Nanobody design against an Lrp/AsnC ligand-binding domain

An arginine stood out in the site studied here, a long, positively charged side chain on a strand otherwise made of small polar and aliphatic residues. The target was an Lrp/AsnC ligand binding domain-containing protein from Pseudomonadota, possibly a single domain of it, and the binder was a nanobody. All structures and binding effects below were computed, and none was measured.

Target sequence: MINDRALGLGFGAVLFVQLKGTTQEEILAFEQALTDVKEIAQAQRLFGEPDYLLHVHTADLTSYQRLYDEKLSNLPNVARITSTLVMKELDLG

Starting nanobody: EVQLVESGGGQVETGGSLRLSCQASGSTSSIDAMAWFRQRPGKEREFVATIIFRYGLTTYGSSVKGRFTISRDNAKSTVYLQMNSLKPEDTAVYYCYAEANMKLSWGQGTQVTVSS

Folding the sequences together gives this model.
């Protein structure tokens, strides 16, 4: 994984996503939509809560807010998104 | 919609403390997370602290960790930022931020000035 700070992409967030439904079709719709959002660097499906963690990188806060309003808020099958902002990212491996 | 009003800003000496409050109104039951950001003179707005309501998870910017504490009222419409060991570098306009029903909201900001 490339360190986005080293490439001038210094703003990161981890999004906690709860889905509306978890049928195979509903999960597929959500996951397919993620591939259209280049700022999502990783997505992890979890057992339990939340349903997904998304790792999002943008250049700055303004870019994050735009991404949120234009793309993240419109992802299909999403009941709730909350974000925590990444202060420091360590590449340990 | 959620509206946010900050209070508690003011002038304080280096080493002093202030407690900021952010009162949310409107559709407050839909709030999922609240946070504090600040804008120092000549700088872009930067992250200070977040609390995610469902999990009780708090995170902090590196320059404030150990000195600032974000917390929340049991009524769940107000968050606080306790700022201890204040430094001149903490001088900024502090903004409240909320994520509710997949929308982002900002308050108007409150000035904190730390004098040497």
């Amino acid at each position: 994984m490339i360190n986005d700070r080293a490439l001038g992409l210094g703003f990161g967030a981890v999004l906690f996503v709860q889905l509306k439904g978890t049928t195979q079709e509903e999960i597929l719709a959500f996951e397919q939509a993620l591939t259209d959002v280049k700022e999502i660097a990783q997505a992890q499906r979890l057992f339990g809560e939340p349903d997904y963690l998304l790792h999002v990188h943008t250049a700055d806060l303004t870019s994050y807010q735009r991404l949120y309003d234009e793309k993240l808020s419109n992802l299909p099958n999403v009941a709730r998104i909350t974000s925590t902002l990444v202060m420091k990212e360590l590449d340990l491996g | 919609e959620v509206q946010l009003v900050e209070s508690g800003g003011g002038q304080v000496e280096t080493g002093g403390s202030l407690r900021l409050s952010c009162q949310a109104s409107g559709s407050t039951s839909s709030i999922d997370a609240m946070a504090w950001f600040r804008q120092r003179p000549g700088k872009e707005r930067e992250f200070v602290a977040t609390i995610i309501f469902r999990y009780g998870l708090t995170t902090y910017g590196s320059s404030v960790k150990g000195r600032f504490t974000i917390s929340r009222d049991n009524a769940k419409s107000t968050v606080y930022l306790q700022m201890n060991s204040l430094k001149p570098e903490d001088t900024a306009v502090y903004y409240c931020y909320a994520e509710a029903n997949m929308k982002l909201s900002w308050g108007q900001g409150t000035q904190v000035t730390v004098s040497s």

Residues were numbered sequentially along each chain, with no antibody numbering scheme. In the starting model, the nanobody's three binding loops (CDRs) met the target strand running from Ala79 to Leu85. CDR2 also covered the target's Phe16 and Glu49, while CDR3 and the framework lay against a helix bearing Leu61, Gln65 and Tyr68. Each mutant was built on, and compared with, the working design, meaning the best one up to that point.

Y97F improved the predicted affinity for the target. The binder's Tyr97, at the base of CDR3, had only grazed the target's Tyr64 and Ser83, and phenylalanine made no persistent contact. The gain appeared nearby, where the binder's Glu99 formed a hydrogen bond to the target's Tyr68 and settled against that ring and Thr82. Removing the hydroxyl may have let the loop seat more closely. This mutant became the working design.

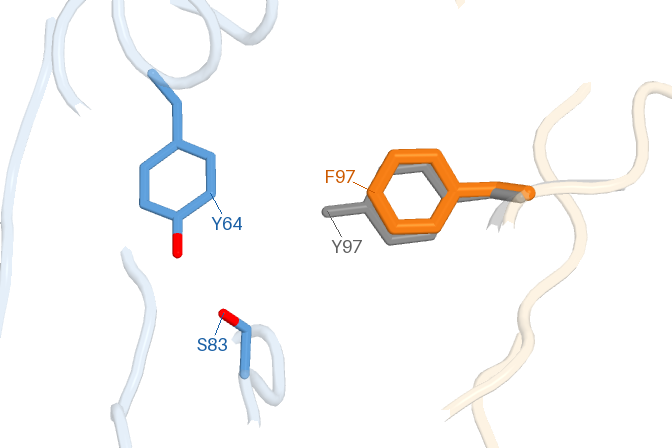
Y97F near the target's Tyr64 and Ser83, with the old side chain in gray, the new one in orange and target residues in blue. These views use one predicted model apiece and draw its polar contacts as dashes; the text counts only contacts that most of the models share.

The K103R mutant was predicted to bind about as strongly as the working design. Lysine and arginine at this CDR3 position both just brushed the target's Tyr68. The swap kept a long, positive side chain where it had little to do, which probably explained the indifference. Lys103 was kept.

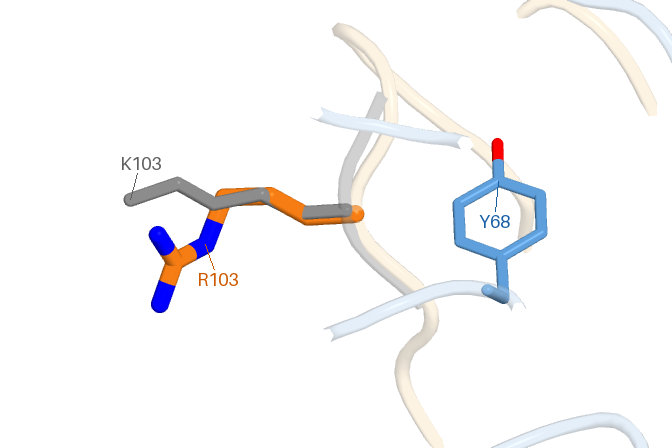
K103R beside the target's Tyr68.

With D32E+E99R, the binder's engagement with the target was predicted to be severely impaired. The binder's Asp32, in CDR1, had formed a salt bridge with the target's Arg80 and rested on Thr82. Its Glu99 had hydrogen-bonded to the target's Tyr68 and to both the side chain and backbone of Ser83. The mutant could not be placed reliably, so its contacts were unknown. Arginine cannot accept hydrogen bonds as a carboxylate does, which made E99R a plausible cause, but this mutant alone could not separate the changes. Neither was kept.

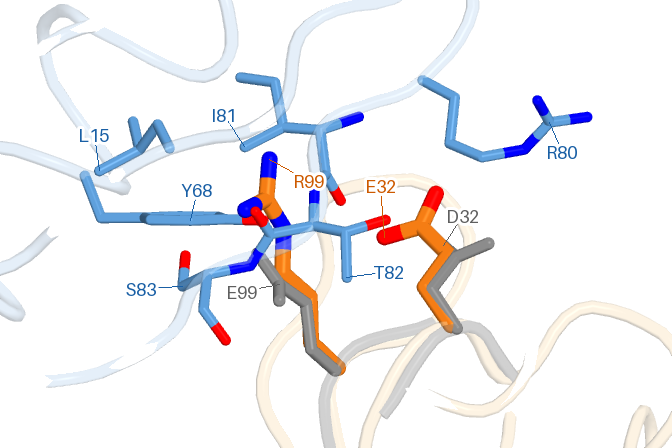
D32E+E99R laid onto the earlier design's pose, among target residues including Tyr68, Arg80, Thr82 and Ser83.

R54Y worsened binding in the model. The binder's Arg54, in CDR2, had made a salt bridge with the target's Glu49, although it also lay near the like charge of Arg80. Tyrosine removed that repulsion and still touched Glu49, now through a neutral hydrogen bond. The charge pair was apparently worth more than the relief, and Arg54 stayed.

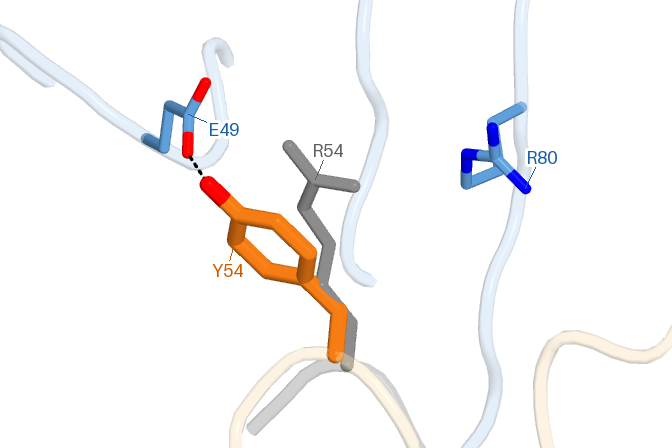
R54Y with the target's Glu49 and Arg80.

Predicted binding under L104M was impaired. The binder's Leu104, in CDR3, had lain against Gln65 and Tyr68 on the target helix. Methionine kept those contacts and reached Tyr64 too, so the contacts did not explain the loss. One possibility was that compact, branched leucine fitted the helix surface at a lower cost in flexibility. The change was dropped.

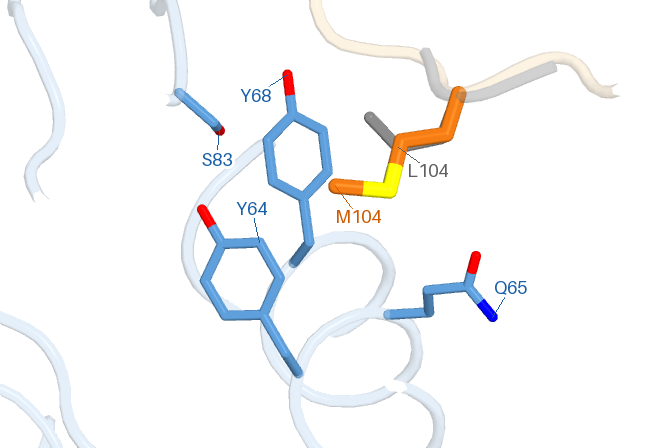
L104M against the target's Tyr64, Gln65 and Tyr68.

M102Y greatly weakened the predicted affinity. The binder's Met102, in CDR3, had nestled among the target's Ser73, Val78 and Ile81, where a helix, a loop and the strand came together. With tyrosine there, the model gave no trustworthy arrangement of the complex. A flexible, nonpolar methionine can bend to fit such a recess, whereas a rigid ring with a hydroxyl was probably too bulky. Met102 was retained.

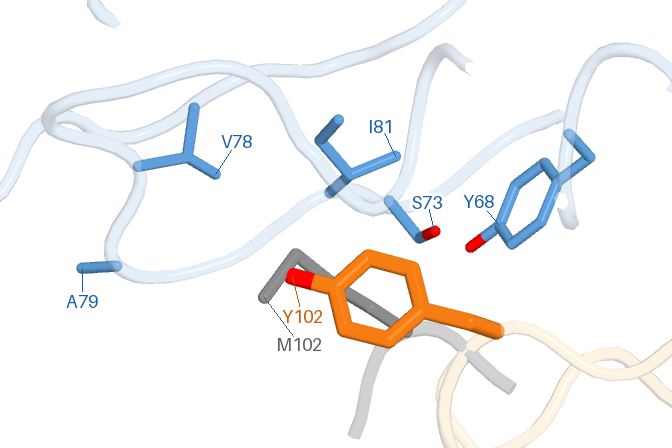
M102Y among the target's Tyr68, Ser73, Val78 and Ile81.

The D32N mutant was expected to bind less strongly than the working design. Asparagine, nearly the same size as aspartate, still lay against the target's Arg80 and Thr82 and added a hydrogen bond to the backbone of Ile81. Being neutral, however, it lost the salt bridge with Arg80. This suggested that negative charge was useful beside that part of the strand, and the change was not kept.

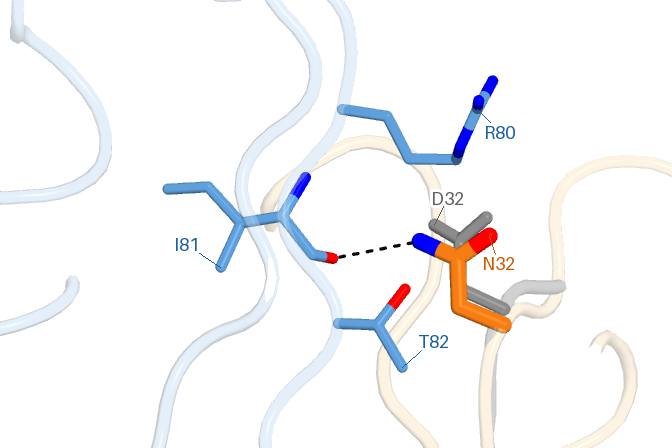
D32N beside the target's Arg80, Ile81 and Thr82.

When the binder took on A33S, its predicted engagement was essentially preserved. Alanine at this CDR1 position had made only glancing contact with the target's Thr82 and Ser83, and serine did the same. The added hydroxyl found no partner on the target but seemed small enough to be accommodated. The working design kept Ala33.

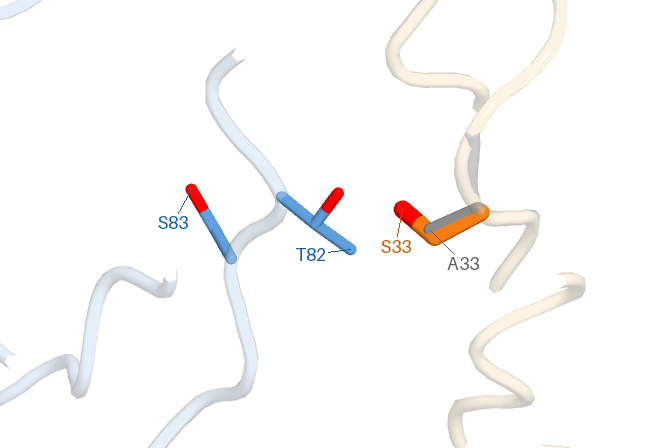
A33S facing the target's Thr82 and Ser83.

R54I+L57V made the computed binding worse. Isoleucine gave up the salt bridge between the binder's Arg54 and the target's Glu49, and merely skimmed Arg80. Valine, a carbon shorter than leucine, no longer reached the target's Phe16. Both CDR2 changes thus removed an interaction, and their shares of the loss could not be separated, although the result agreed with R54Y. Both were discarded.

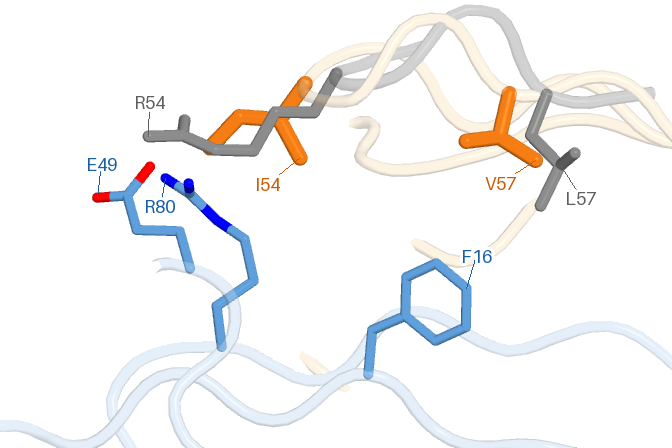
R54I+L57V with the target's Phe16, Glu49 and Arg80.

Modelled binding under M102I+L104M was impaired. Isoleucine kept the contacts with the target's Ser73, Val78 and Ile81 and added Tyr68 and Arg80, while methionine at 104 again reached Tyr64. Elsewhere, the binder's Ala33 moved against the target's Thr82, and its Glu99 stopped resting on Tyr68. Touching more of the target had not helped. Since L104M was unfavorable alone, the effect of M102I remained uncertain, and neither was carried forward.

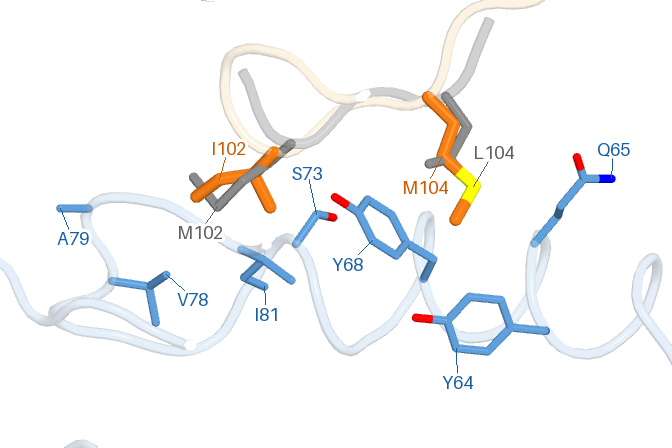
M102I+L104M with target residues including Tyr64, Tyr68, Val78 and Ile81.

Y55P weakened the predicted affinity. The ring of the binder's Tyr55, in CDR2, had covered the target's Phe16 and Glu49, whereas proline held no lasting contact. The neighboring Arg54 also lost its salt bridge to the target's Glu49. Proline both removed an aromatic surface and restricted the backbone, so it may have reshaped the loop tip. Tyr55 stayed.

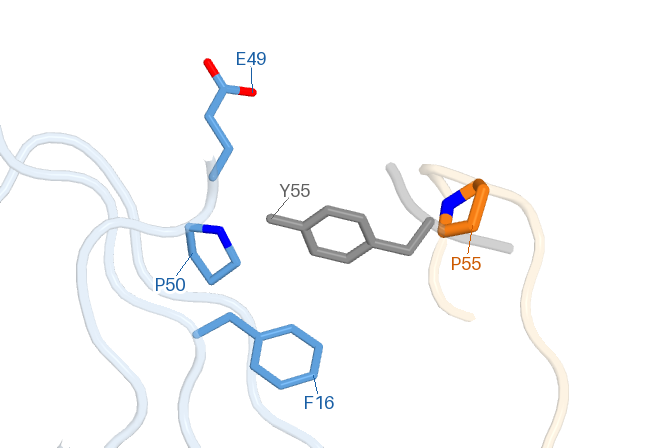
Y55P near the target's Phe16, Glu49 and Pro50.

The I52T+K103W mutant was predicted to bind far less strongly than the working design. The binder's Ile52, in CDR2, had sat against the target's Phe16, Thr82 and Thr84, while Lys103 had been at the margin by Tyr68. No dependable model of the complex emerged. Threonine may have been too polar for a spot beside an aromatic ring, or tryptophan may have disturbed CDR3. Neither change was tested alone, and neither was kept.

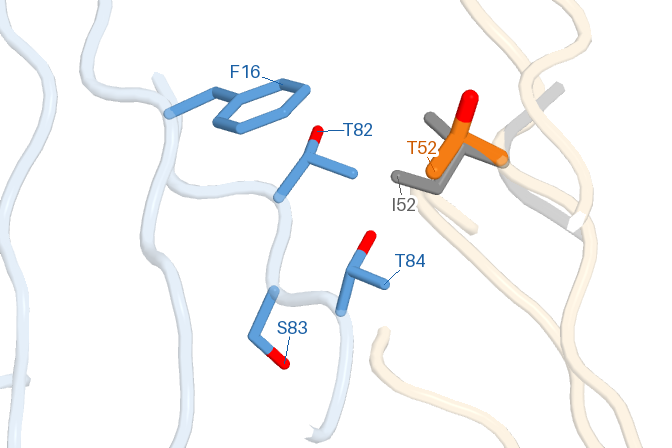
The I52T change near the target's Phe16, Thr82 and Thr84.

With A33H, engagement was predicted to be impaired. Histidine pressed against the target's Ser83 and hydrogen-bonded to its backbone, and the binder's Glu99 gained contact with the target's Ile81. These additions did not account for the decline. Because serine had been tolerated, the larger ring may have crowded the approach to the strand. The change was dropped.

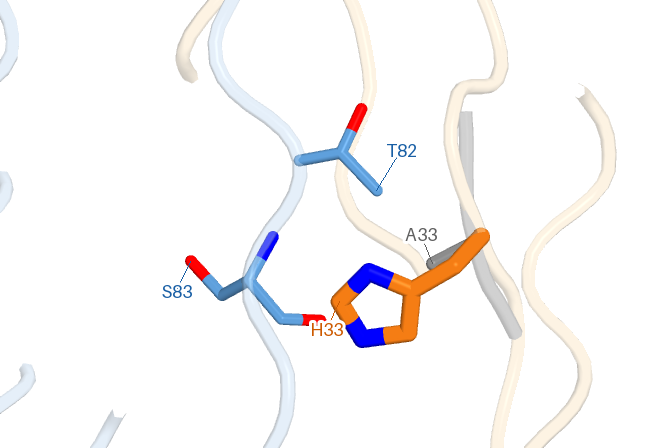
A33H facing the target's Thr82 and Ser83.

E99W+K103S sharply worsened the computed binding. The mutant had no reliable bound position from which to read contacts. Tryptophan replaced the carboxylate that had hydrogen-bonded to the target's Tyr68 and Ser83, while serine replaced a lysine that had hardly touched the target. The loss of the binder's Glu99 was therefore the likelier cause, though it was not isolated. The working design was unchanged.

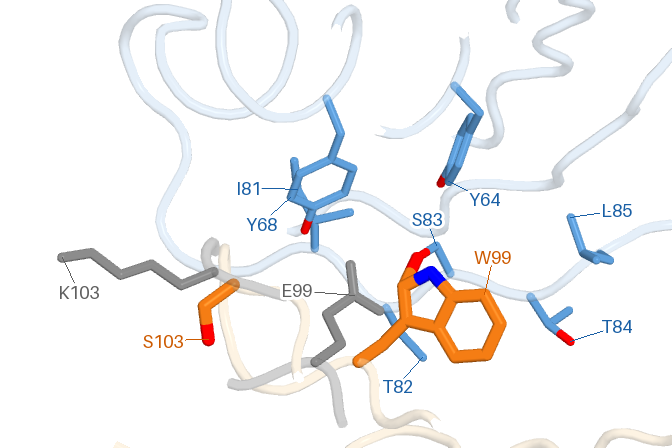
E99W+K103S with target residues including Tyr68, Thr82 and Ser83.

Predicted binding under D32E was improved. Glutamate gave up the aspartate's salt bridge with the target's Arg80 and hydrogen-bonded to Thr82 instead. The binder's Arg54 and Met102 came to rest on the target's Arg80, and its Glu99 on Ile81. Taken with D32N, this suggested that the position favored an acid without needing that particular salt bridge, and that the extra length allowed a better fit along the strand. It also pointed to E99R as the damaging part of D32E+E99R. This mutant became the working design.

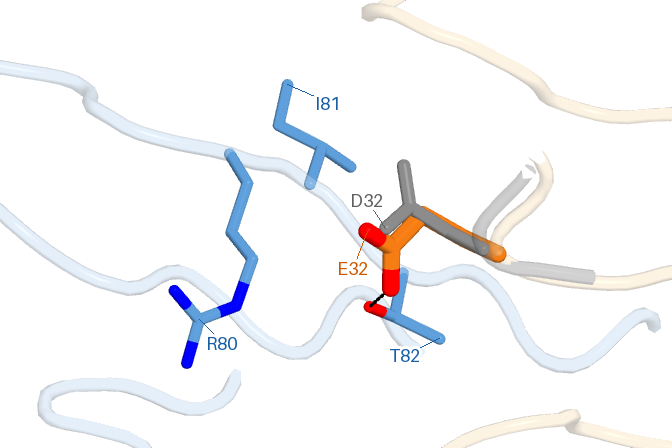
D32E beside the target's Arg80, Ile81 and Thr82.

T50D+I52V improved the predicted affinity. The binder's Thr50, in CDR2, had made no regular contact, but aspartate hydrogen-bonded to the target's Thr84 and the backbone of Leu85. Valine at 52 stayed on the target's Thr84 and let go of Phe16. The binder's Phe37 gained contact with the target's Phe11, and its Tyr55 with Thr82, while Phe97 lost a contact it had by then made with Leu85. The carboxylate plausibly anchored the strand and the smaller valine may have made room, but neither could be credited separately. Both were kept.

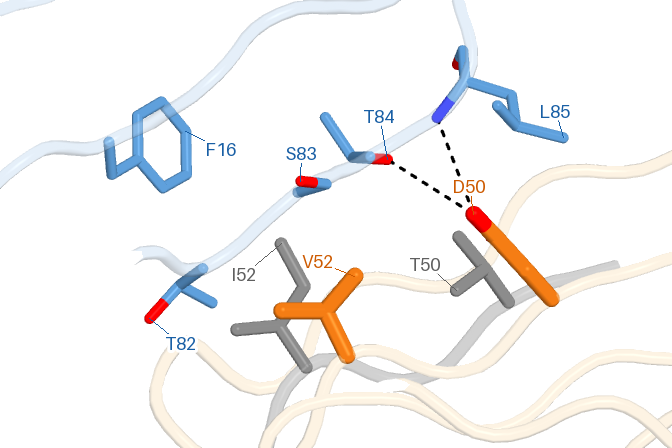
T50D+I52V with the target's Phe16, Thr82, Thr84 and Leu85.

The best design overall carried D32E+T50D+I52V+Y97F. It was predicted to bind far better than the starting nanobody, and its interface was modelled with confidence.

Final nanobody: EVQLVESGGGQVETGGSLRLSCQASGSTSSIEAMAWFRQRPGKEREFVADIVFRYGLTTYGSSVKGRFTISRDNAKSTVYLQMNSLKPEDTAVYYCFAEANMKLSWGQGTQVTVSS

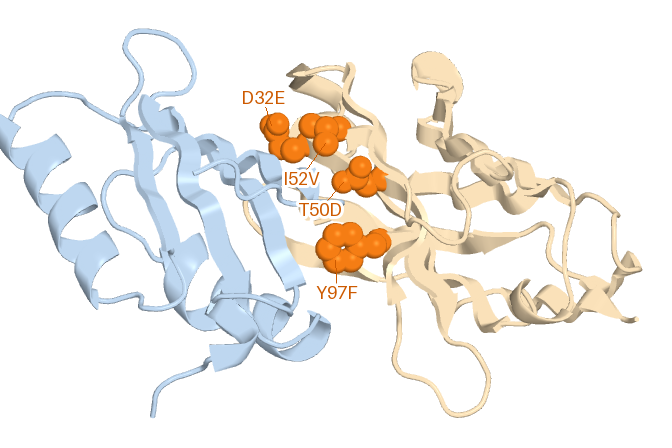
The whole final complex, with the target in pale blue, the binder in pale orange and the side chains that differ from the start as orange spheres.

The predictions favored a binder that lined the target strand with acidic hydrogen-bond acceptors: Glu32 at Thr82, Glu99 at Ser83 and nearby Tyr68, and Asp50, in combination with Val52, at Thr84 and Leu85. Around these they favored nonpolar packing, with the binder's Met102 against the target's Val78 and Ile81, Leu104 against Gln65 and Tyr68, and Tyr55 and Leu57 over Phe16. Phenylalanine was preferred to tyrosine at binder position 97, and arginine did best at 54, although its salt bridge to the target's Glu49 was absent from the final model. The framework's Phe37, Arg45, Phe47 and Trp106 together covered the target's Leu61 and Leu85, but were never varied.

The predictions argued against rings at binder positions 33 and 102, a neutral amide at 32, proline at 55, methionine at 104 and, on the evidence of paired changes, replacing Glu99. Conservative swaps at 33 and 103 made little difference. Extra contacts alone were a poor guide, and the model favored side chains whose size and polarity suited the surface they faced.